A nanobody against the small subunit of nitrite reductase

The surface this nanobody covered was a patchwork of short strands and loops, where exposed hydrophobic side chains lay among acidic residues and open stretches of backbone. It belonged to the small subunit of nitrite reductase [NAD(P)H] from Gammaproteobacteria. All structures and binding changes described here were computed from predicted interfaces, and none was measured.

Target sequence: MSAAQNVMASEPQQVQWHYVCETNDLVTNSGVCALVDSQQVAIFSLKINGETQVFAISNYDPIGKANVLYRGLLGSIGGAPVVASPLYKEHYFLETGLCKEHDDVSVTAYAVKVEGEKVFVGV

Starting nanobody: EVKLVESGGGLVQPGGSLRLSCAASGSDFSILAMGWYRQTPGKQRDLVADITFRGFIYYGDSVKGRFTISRDNTKNTVYLQMNSLKPEDTAVYYCYGKIQYSPIYWGQGTQVTVSS

Structure prediction before any mutation:
Amino acid sequence: MSAAQNVMASEPQQVQWHYVCETNDLVTNSGVCALVDSQQVAIFSLKINGETQVFAISNYDPIGKANVLYRGLLGSIGGAPVVASPLYKEHYFLETGLCKEHDDVSVTAYAVKVEGEKVFVGV
Amino acid sequence: EVKLVESGGGLVQPGGSLRLSCAASGSDFSILAMGWYRQTPGKQRDLVADITFRGFIYYGDSVKGRFTISRDNTKNTVYLQMNSLKPEDTAVYYCYGKIQYSPIYWGQGTQVTVSS
């Protein structure tokens, strides 16, 4: 039971867009790791229903305590795209960063946009 | 800060239906996902269903085909239509919301009880 003791107005969430790479630098159904504003970011390109979509999450696996998620196995659970950690095989949903197996675990999921052939990550 | 308000729980007979709703309020933000977990006593919360900003939908295996999640993008509200309810669906249902740099936001929970 949470107490709504004070209503804190949330700041509008703003991200700073960082150019990371070109779309041709991404490998379909695979991940790459980039350093974006001093953060290790795993960037995945997947073909979903005939359309290429790009996702970005933190590369750090908080369960495995290592920066390895870019090497994980891509898949789908319940219709949603996931990556399985190469260490302990827990699944992270790519759009949200939520861990399927542990309700108290998540990773940062970053905003992504593609303009022309350029991939940007919002940090 | 995001505040989540759930409604729609209650007591229902097996085979019945309930509709849960959850509204997010409190700021200008992009919600990455909203959805529902459920918890029975002594167990970890299970992800029941969610819908993401890009429109991906997840359903847990035990509810697929019986539950339908939808989102009113103009109101930051999600709905869970729960049909063909079984006693095994009895749980506290928690709305959740996720944004990029914040922890997961949880609602207060609403009890759903399916019994004859």

Residues are numbered sequentially along each chain, without an antibody numbering scheme. At the start, the binder's CDR2 loop lay around target Glu95, CDR3 reached target Leu98 and Tyr110, and the framework met target Asp103. Each trial made two replacements in the reference, the best design up to that point.

The first trial made Thr52His and Ile57Leu, both in CDR2, and the modelled interface deteriorated sharply. Binder Thr52 had hydrogen bonded to target Glu95, while Ile57 only grazed the target around Gly79. The variant had no reliable pose, so its contacts could not be read, but histidine may have been too bulky to fit beside the glutamate.

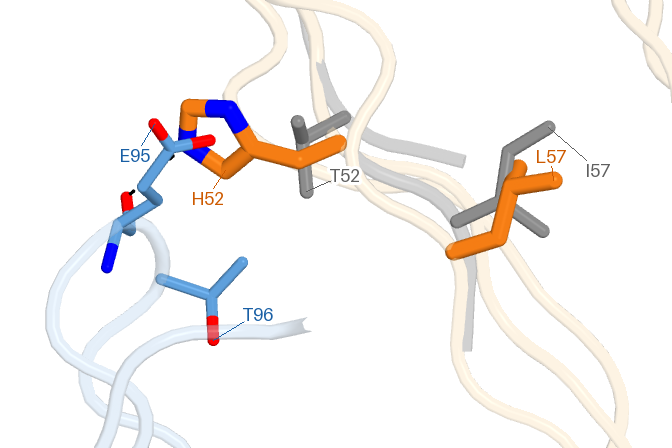
Thr52His and Ile57Leu near target Glu95 and Thr96, with old side chains in gray, new ones in orange and target residues in blue. In every panel, a dashed line is a polar contact in that particular model; the description keeps to bonds found in a majority of the models.

Thr52Ser with Arg54Phe was predicted to weaken binding greatly. Binder Arg54 had formed a salt bridge with target Glu95 and hydrogen bonds to target Gln53 and the Val54 backbone. A phenylalanine side chain can do none of this, and serine lacks threonine's methyl group for packing. Either loss might explain why no dependable pose emerged.

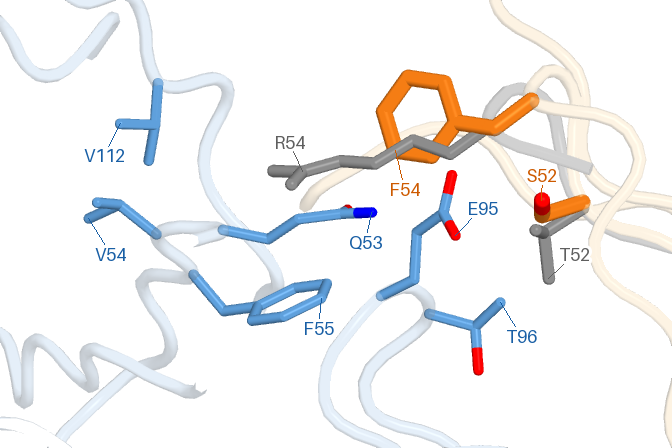
Thr52Ser and Arg54Phe, laid onto the reference pose near target Gln53, Phe55 and Glu95.

Trial 3 combined Tyr96Phe and Ile99Pro in CDR3, and predicted affinity rose substantially. Binder Phe96 rested against target Leu98 as the tyrosine had, while Pro99 gave up a faint contact with target Gln13. Binder Arg54 also lost its hydrogen bond to target Gln53. These contacts did not explain the gain, though removing a hydroxyl near a leucine or stiffening the loop could have helped. The pair entered the reference.

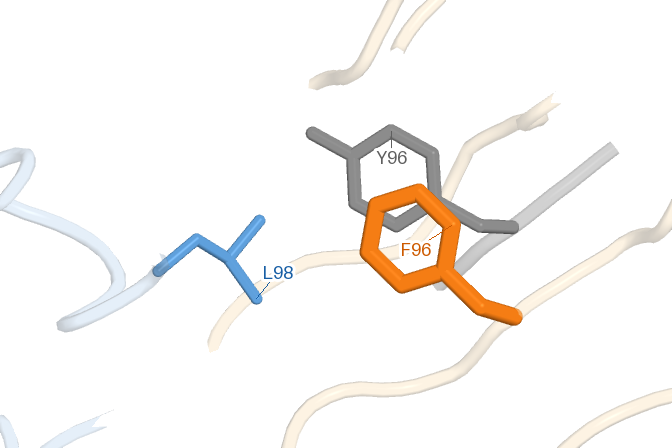
Tyr96Phe beside target Leu98.

In CDR1, Leu32Phe and Ala33Gly were strongly disfavored by the calculation. Binder Leu32 had leaned on target Ala109, and Ala33 on target Thr96. The variant could not be placed with confidence, perhaps because the ring crowded the first contact or because glycine removed the second and loosened the loop.

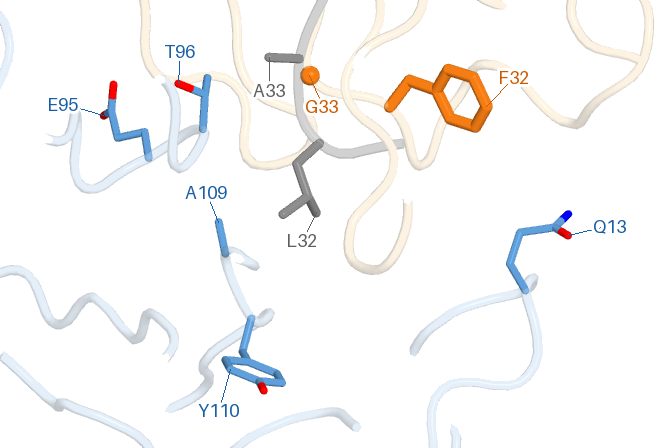
Leu32Phe and Ala33Gly near target Thr96 and Ala109.

Trial 5 paired Thr52Pro with Tyr58His, and predicted affinity fell steeply, leaving the pose uncertain. Proline could not supply the hydroxyl that binder Thr52 offered target Glu95. Histidine, smaller and more polar than tyrosine, was probably a poorer cover for the hydrophobic patch of target Ile77, Gly78, Ala80 and Phe93.

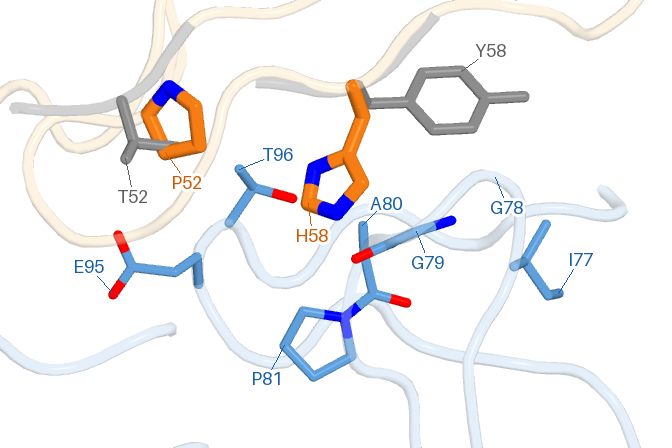
Thr52Pro and Tyr58His, laid onto the reference pose near target Ile77, Ala80 and Glu95.

Ile51Leu and Phe96Leu were predicted to be highly deleterious. Binder Ile51 had no lasting contact with the target, so any effect there was probably on the nanobody's own structure. Phe96 had lain against target Leu98, where a leucine would offer less surface than a ring. With no trustworthy pose, neither explanation could be checked.

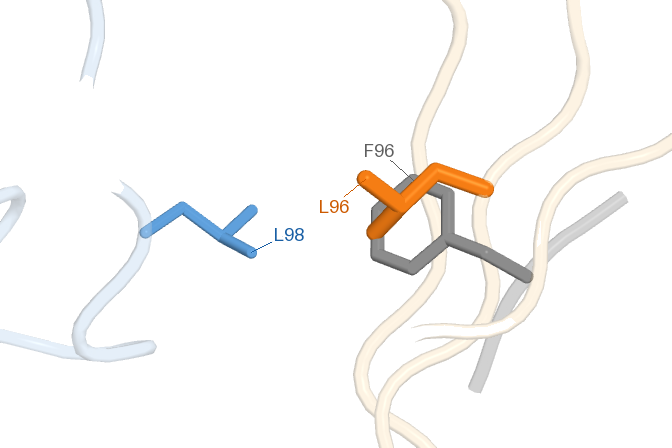
Phe96Leu next to target Leu98.

With Tyr101Phe and Ile104Glu in CDR3, the modelled interface became much worse and no convincing pose remained. Binder Tyr101 had nestled against target Thr108, Tyr110 and Val123, and phenylalanine removed only its hydroxyl. Glutamate was the more drastic change chemically, putting a negative charge where binder Ile104 had touched target Leu98, not far from the acidic target Asp103.

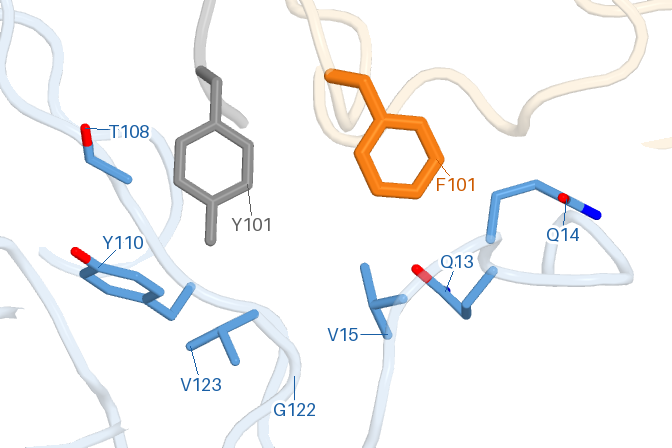
Tyr101Phe, laid onto the reference pose near target Thr108, Tyr110 and Val123.

Trial 8, Tyr58Pro with Lys98Leu, was predicted to weaken binding severely. Proline took away the binder's ring over target Ile77 and Phe93 and may have distorted the strand. Leucine could not reproduce the hydrogen bond from binder Lys98 to the target Val107 backbone. The variant's placement was too uncertain to separate these effects.

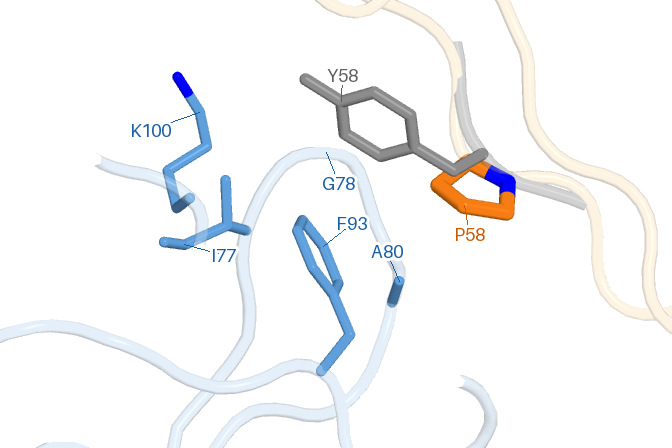
Tyr58Pro, laid onto the reference pose near target Ile77, Ala80 and Phe93.

Next came Ser30Ile in CDR1 and Phe56Tyr in CDR2, and the modelled interface improved. The pose shifted. Binder Phe56 had touched target Gln53, Phe55, Pro81 and Glu95, whereas Tyr56 lay along target Gly79, Ala80 and Pro81, a stretch whose small side chains can accommodate a flat ring. Ile30 made no steady contact. Binder Leu32 and Thr52 gained packing on target Thr96, while the framework lost hydrogen bonds to target Glu101 and Asp103. The benefit may have come from this overall resettling, and both replacements were kept.

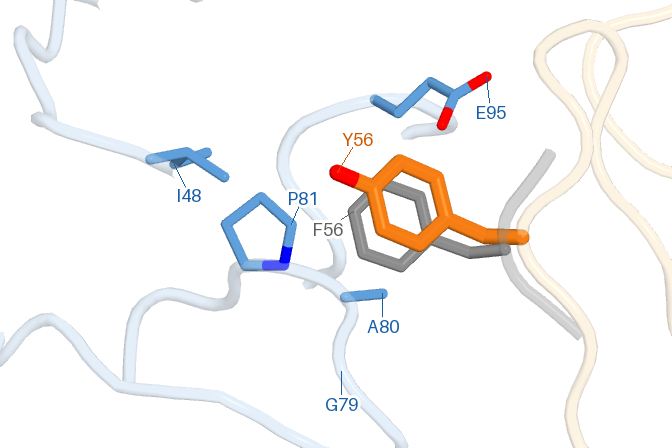
Phe56Tyr near target Gly79, Ala80 and Pro81, with the old binder laid onto the new pose.

Tyr58Thr with Tyr101Asp brought a large fall in predicted affinity, and no pose was credible. In the new reference, binder Tyr58 hydrogen bonded to target Lys100, while Tyr101 lay against target Val15, Thr108 and Tyr110 and bonded to the backbone of target Ala111 and Gly122. The shorter side chains probably could not span those distances, and aspartate would be a poor donor to backbone carbonyls.

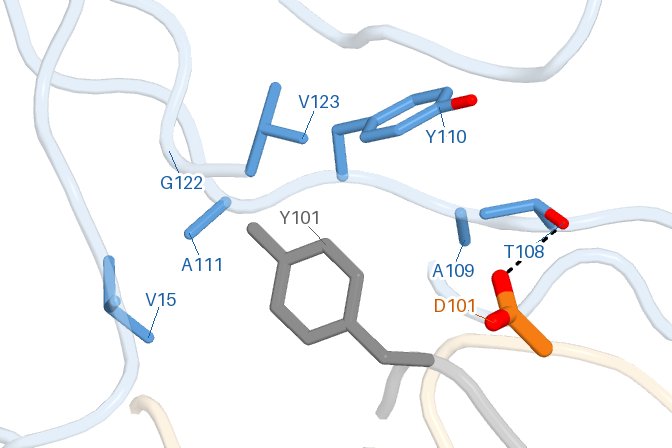
Tyr101Asp near target Val15, Tyr110, Ala111 and Gly122.

In trial 11, Tyr56Met and Ile104Leu were heavily disfavored by the calculation. Binder Leu104 kept the contact with target Leu98 but not Ser106. Met56 left the target's Gly79 to Pro81 stretch for Glu95, and in the shifted pose binder Thr52 lost its hold on that glutamate. New packing on target Phe93 and Asp103 apparently did not compensate.

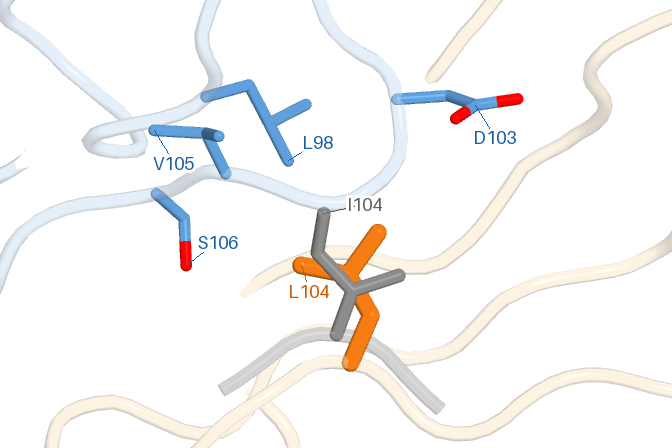
Ile104Leu near target Leu98 and Ser106.

Phe29Gly and Tyr101Gly were predicted to be very deleterious. Binder Phe29 had rested on target Gln13, and Gly29 merely brushed target Pro12. Gly101 made a backbone hydrogen bond with target Ala109 but lost all of the tyrosine's packing and side-chain bonding. That was probably a poor exchange for two aromatic rings.

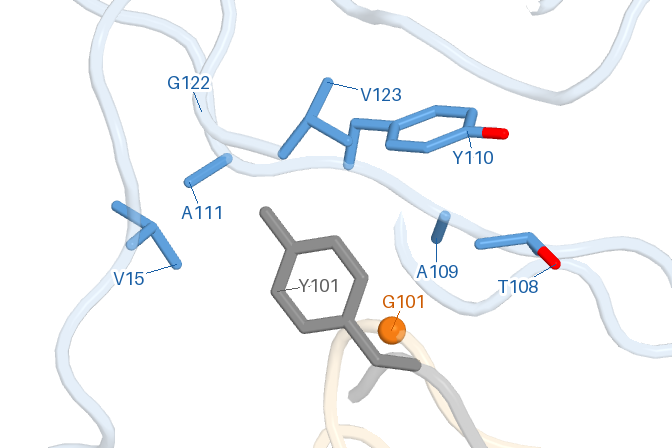
Tyr101Gly near target Ala109, Tyr110, Ala111 and Gly122.

The modelled interface deteriorated greatly with Phe29Ser and Ile104Tyr, and the binder found no clear pose. Serine again removed the ring that had met target Gln13. Tyrosine may have been too large for the spot beside target Leu98 and Ser106 that the compact binder Ile104 had occupied.

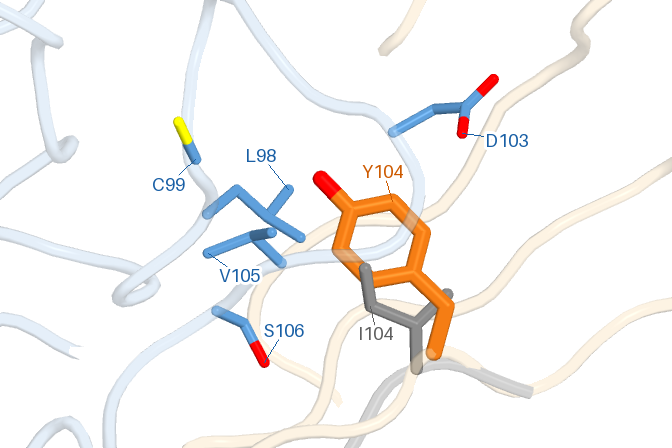
Ile104Tyr, laid onto the reference pose near target Leu98, Asp103 and Ser106.

Trial 14 made Asp28Pro and Tyr58Phe, which together were predicted to strengthen binding. Binder position 58 traded its hydrogen bond to target Lys100 for packing on target Gly78, Ala80 and Phe93, a nonpolar surface that plausibly suited a bare ring. Pro28 lost the aspartate's faint contacts with target Pro12 and Gln13, but may have steadied CDR1. Binder Phe53 and Lys98 also gained hydrogen bonds to target Glu95 and Val107, respectively. This design became the reference.

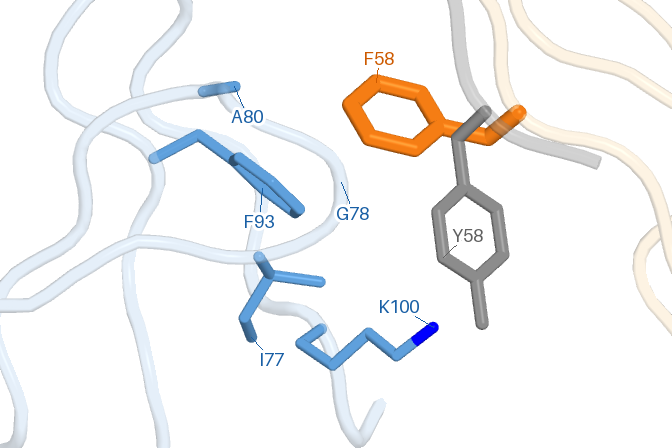
Tyr58Phe near target Gly78, Ala80, Phe93 and Lys100.

Predicted affinity dropped markedly with Tyr56Trp and Tyr101Phe. Binder Trp56 gained a hydrogen bond to target Glu95 but lost touch with target Pro81. Phe101 still packed on target Val15 and Tyr110, yet without a hydroxyl it could not bond to the backbone of target Ala111 and Gly122. Binder Phe53 and Lys98 lost hydrogen bonds too, suggesting that the disturbance spread through both loops.

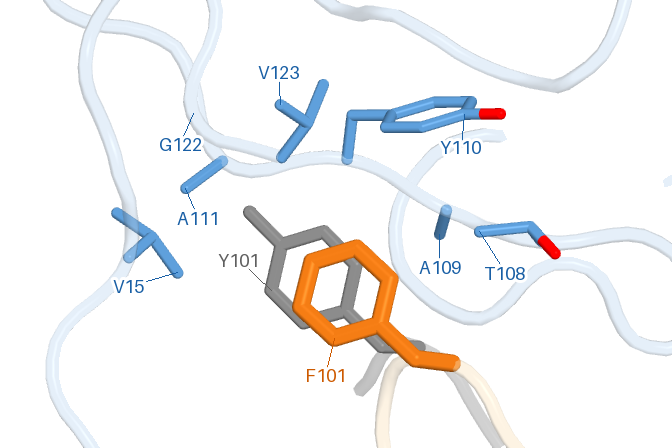
Tyr101Phe near target Val15, Tyr110, Ala111 and Gly122.

Phe58Ser and Gln100Met were predicted to weaken binding considerably, with no reliable pose. Serine was probably too small and polar to cover target Ala80 and Phe93. Binder Gln100 had packed on target Ala111, and methionine offered similar length without the amide, so its part in the loss was unclear.

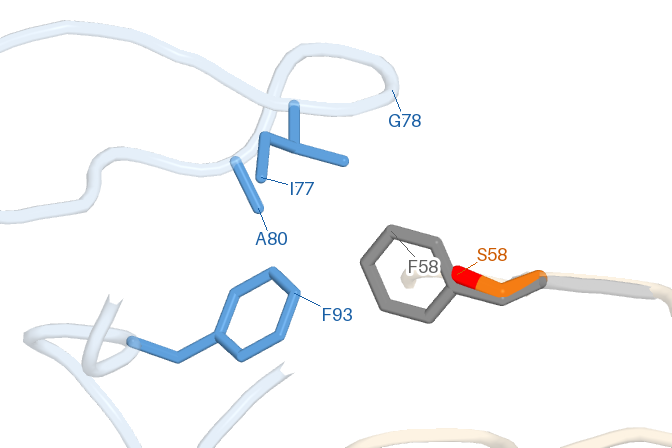
Phe58Ser, laid onto the reference pose near target Gly78, Ala80 and Phe93.

The calculation strongly disfavored Leu32Lys with Asp50Thr. Binder Lys32 still touched target Thr96, and Thr50, like the aspartate, only skimmed target Leu98. Elsewhere, binder Phe53 lost its backbone hydrogen bond to target Glu95, and Phe58 slid from target Ala80 toward Ile77. These small changes did not readily account for so large a decline, though burying the lysine's charge may have contributed.

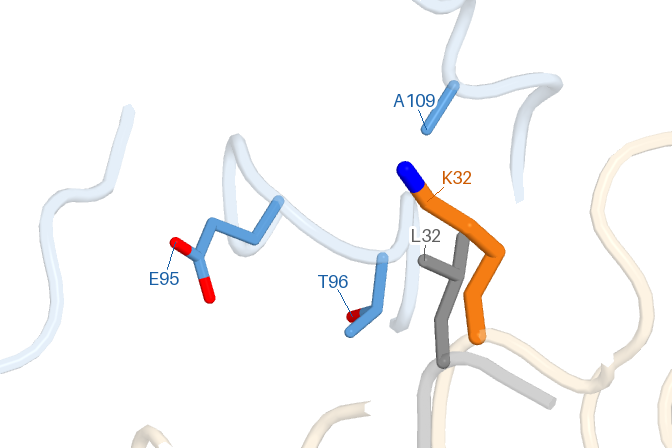
Leu32Lys near target Glu95, Thr96 and Ala109.

Tyr56Ile with Lys98Asp made the modelled interface far worse and left the pose unresolved. Isoleucine removed the binder's flat ring from target Gly79, Ala80 and Pro81. Binder Lys98 had reached past target Leu98 and Ser106 to bond with the backbone of target Thr96 and Val107, a role that a short, negative aspartate was unlikely to fill.

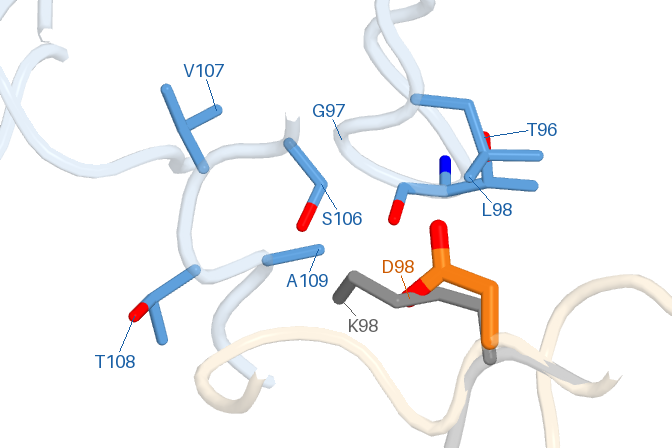
Lys98Asp, laid onto the reference pose near target Thr96, Leu98 and Val107.

Pro28Ile and Ile30Arg in CDR1 were predicted to be roughly neutral. Neither binder position had a steady contact beforehand, and afterward Ile28 just grazed target Val7 while Arg30 remained free. Binder Phe29 gained a contact with target Val15, and Phe58 lost one with target Gly78. The two replaced positions seemed peripheral, and the reference was retained.

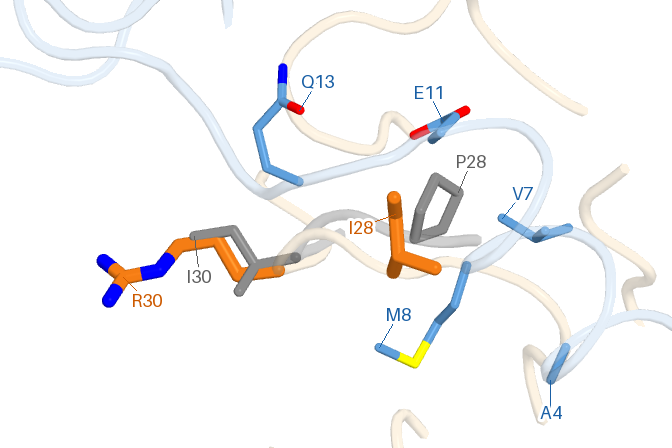
Pro28Ile and Ile30Arg near target Val7, Met8 and Gln13.

The best design overall was that of trial 14, carrying Asp28Pro, Ser30Ile, Phe56Tyr, Tyr58Phe, Tyr96Phe and Ile99Pro. Its interface was confidently modelled, and its predicted binding was far better than that of the start.

Final nanobody: EVKLVESGGGLVQPGGSLRLSCAASGSPFIILAMGWYRQTPGKQRDLVADITFRGYIFYGDSVKGRFTISRDNTKNTVYLQMNSLKPEDTAVYYCFGKPQYSPIYWGQGTQVTVSS

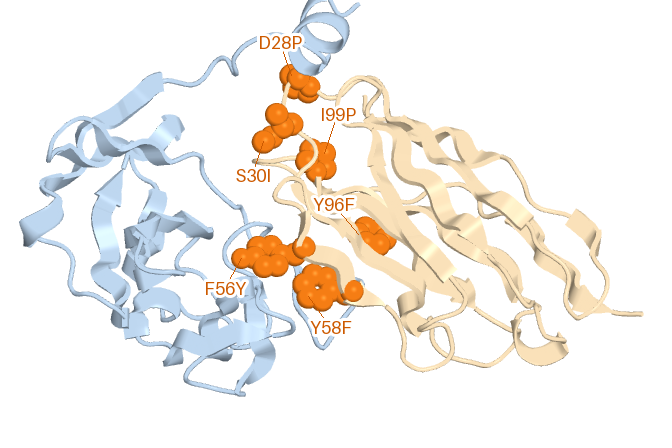
The final complex, with the target in pale blue, the binder in pale orange and the side chains that differ from the start as orange spheres.

Because replacements always came in pairs, the preferences at individual positions remain inferences. In CDR2, the predictions favored polar partners for target Glu95, namely binder Thr52, Arg54 and the backbone of Phe53. Beside them they favored two rings, binder Tyr56 along target Gly79 to Pro81 and binder Phe58 over target Gly78, Ala80 and Phe93.

In CDR3, they favored side chains long enough to donate hydrogen bonds to the target's backbone, with binder Lys98 reaching target Thr96 and Val107, and binder Tyr101 reaching target Ala111 and Gly122. Hydrophobic support came from binder Ile104 on target Leu98 and from binder Leu32 and Ala33 on target Thr96. Binder Phe96 and Pro99 were favored as a pair, though neither was among the final design's main contacts. Framework Tyr37, Arg45 and Trp106 met target Asp103 but were never varied.

The predictions argued against removing the rings at binder positions 29, 56, 58, 96 and 101, enlarging 56 to tryptophan, dropping the hydroxyl at 101, replacing Thr52, Arg54, Lys98 or Ile104, and putting a ring or a charge at 32. Binder positions 28 and 30, at the edge of the interface, appeared to leave the most room for variation.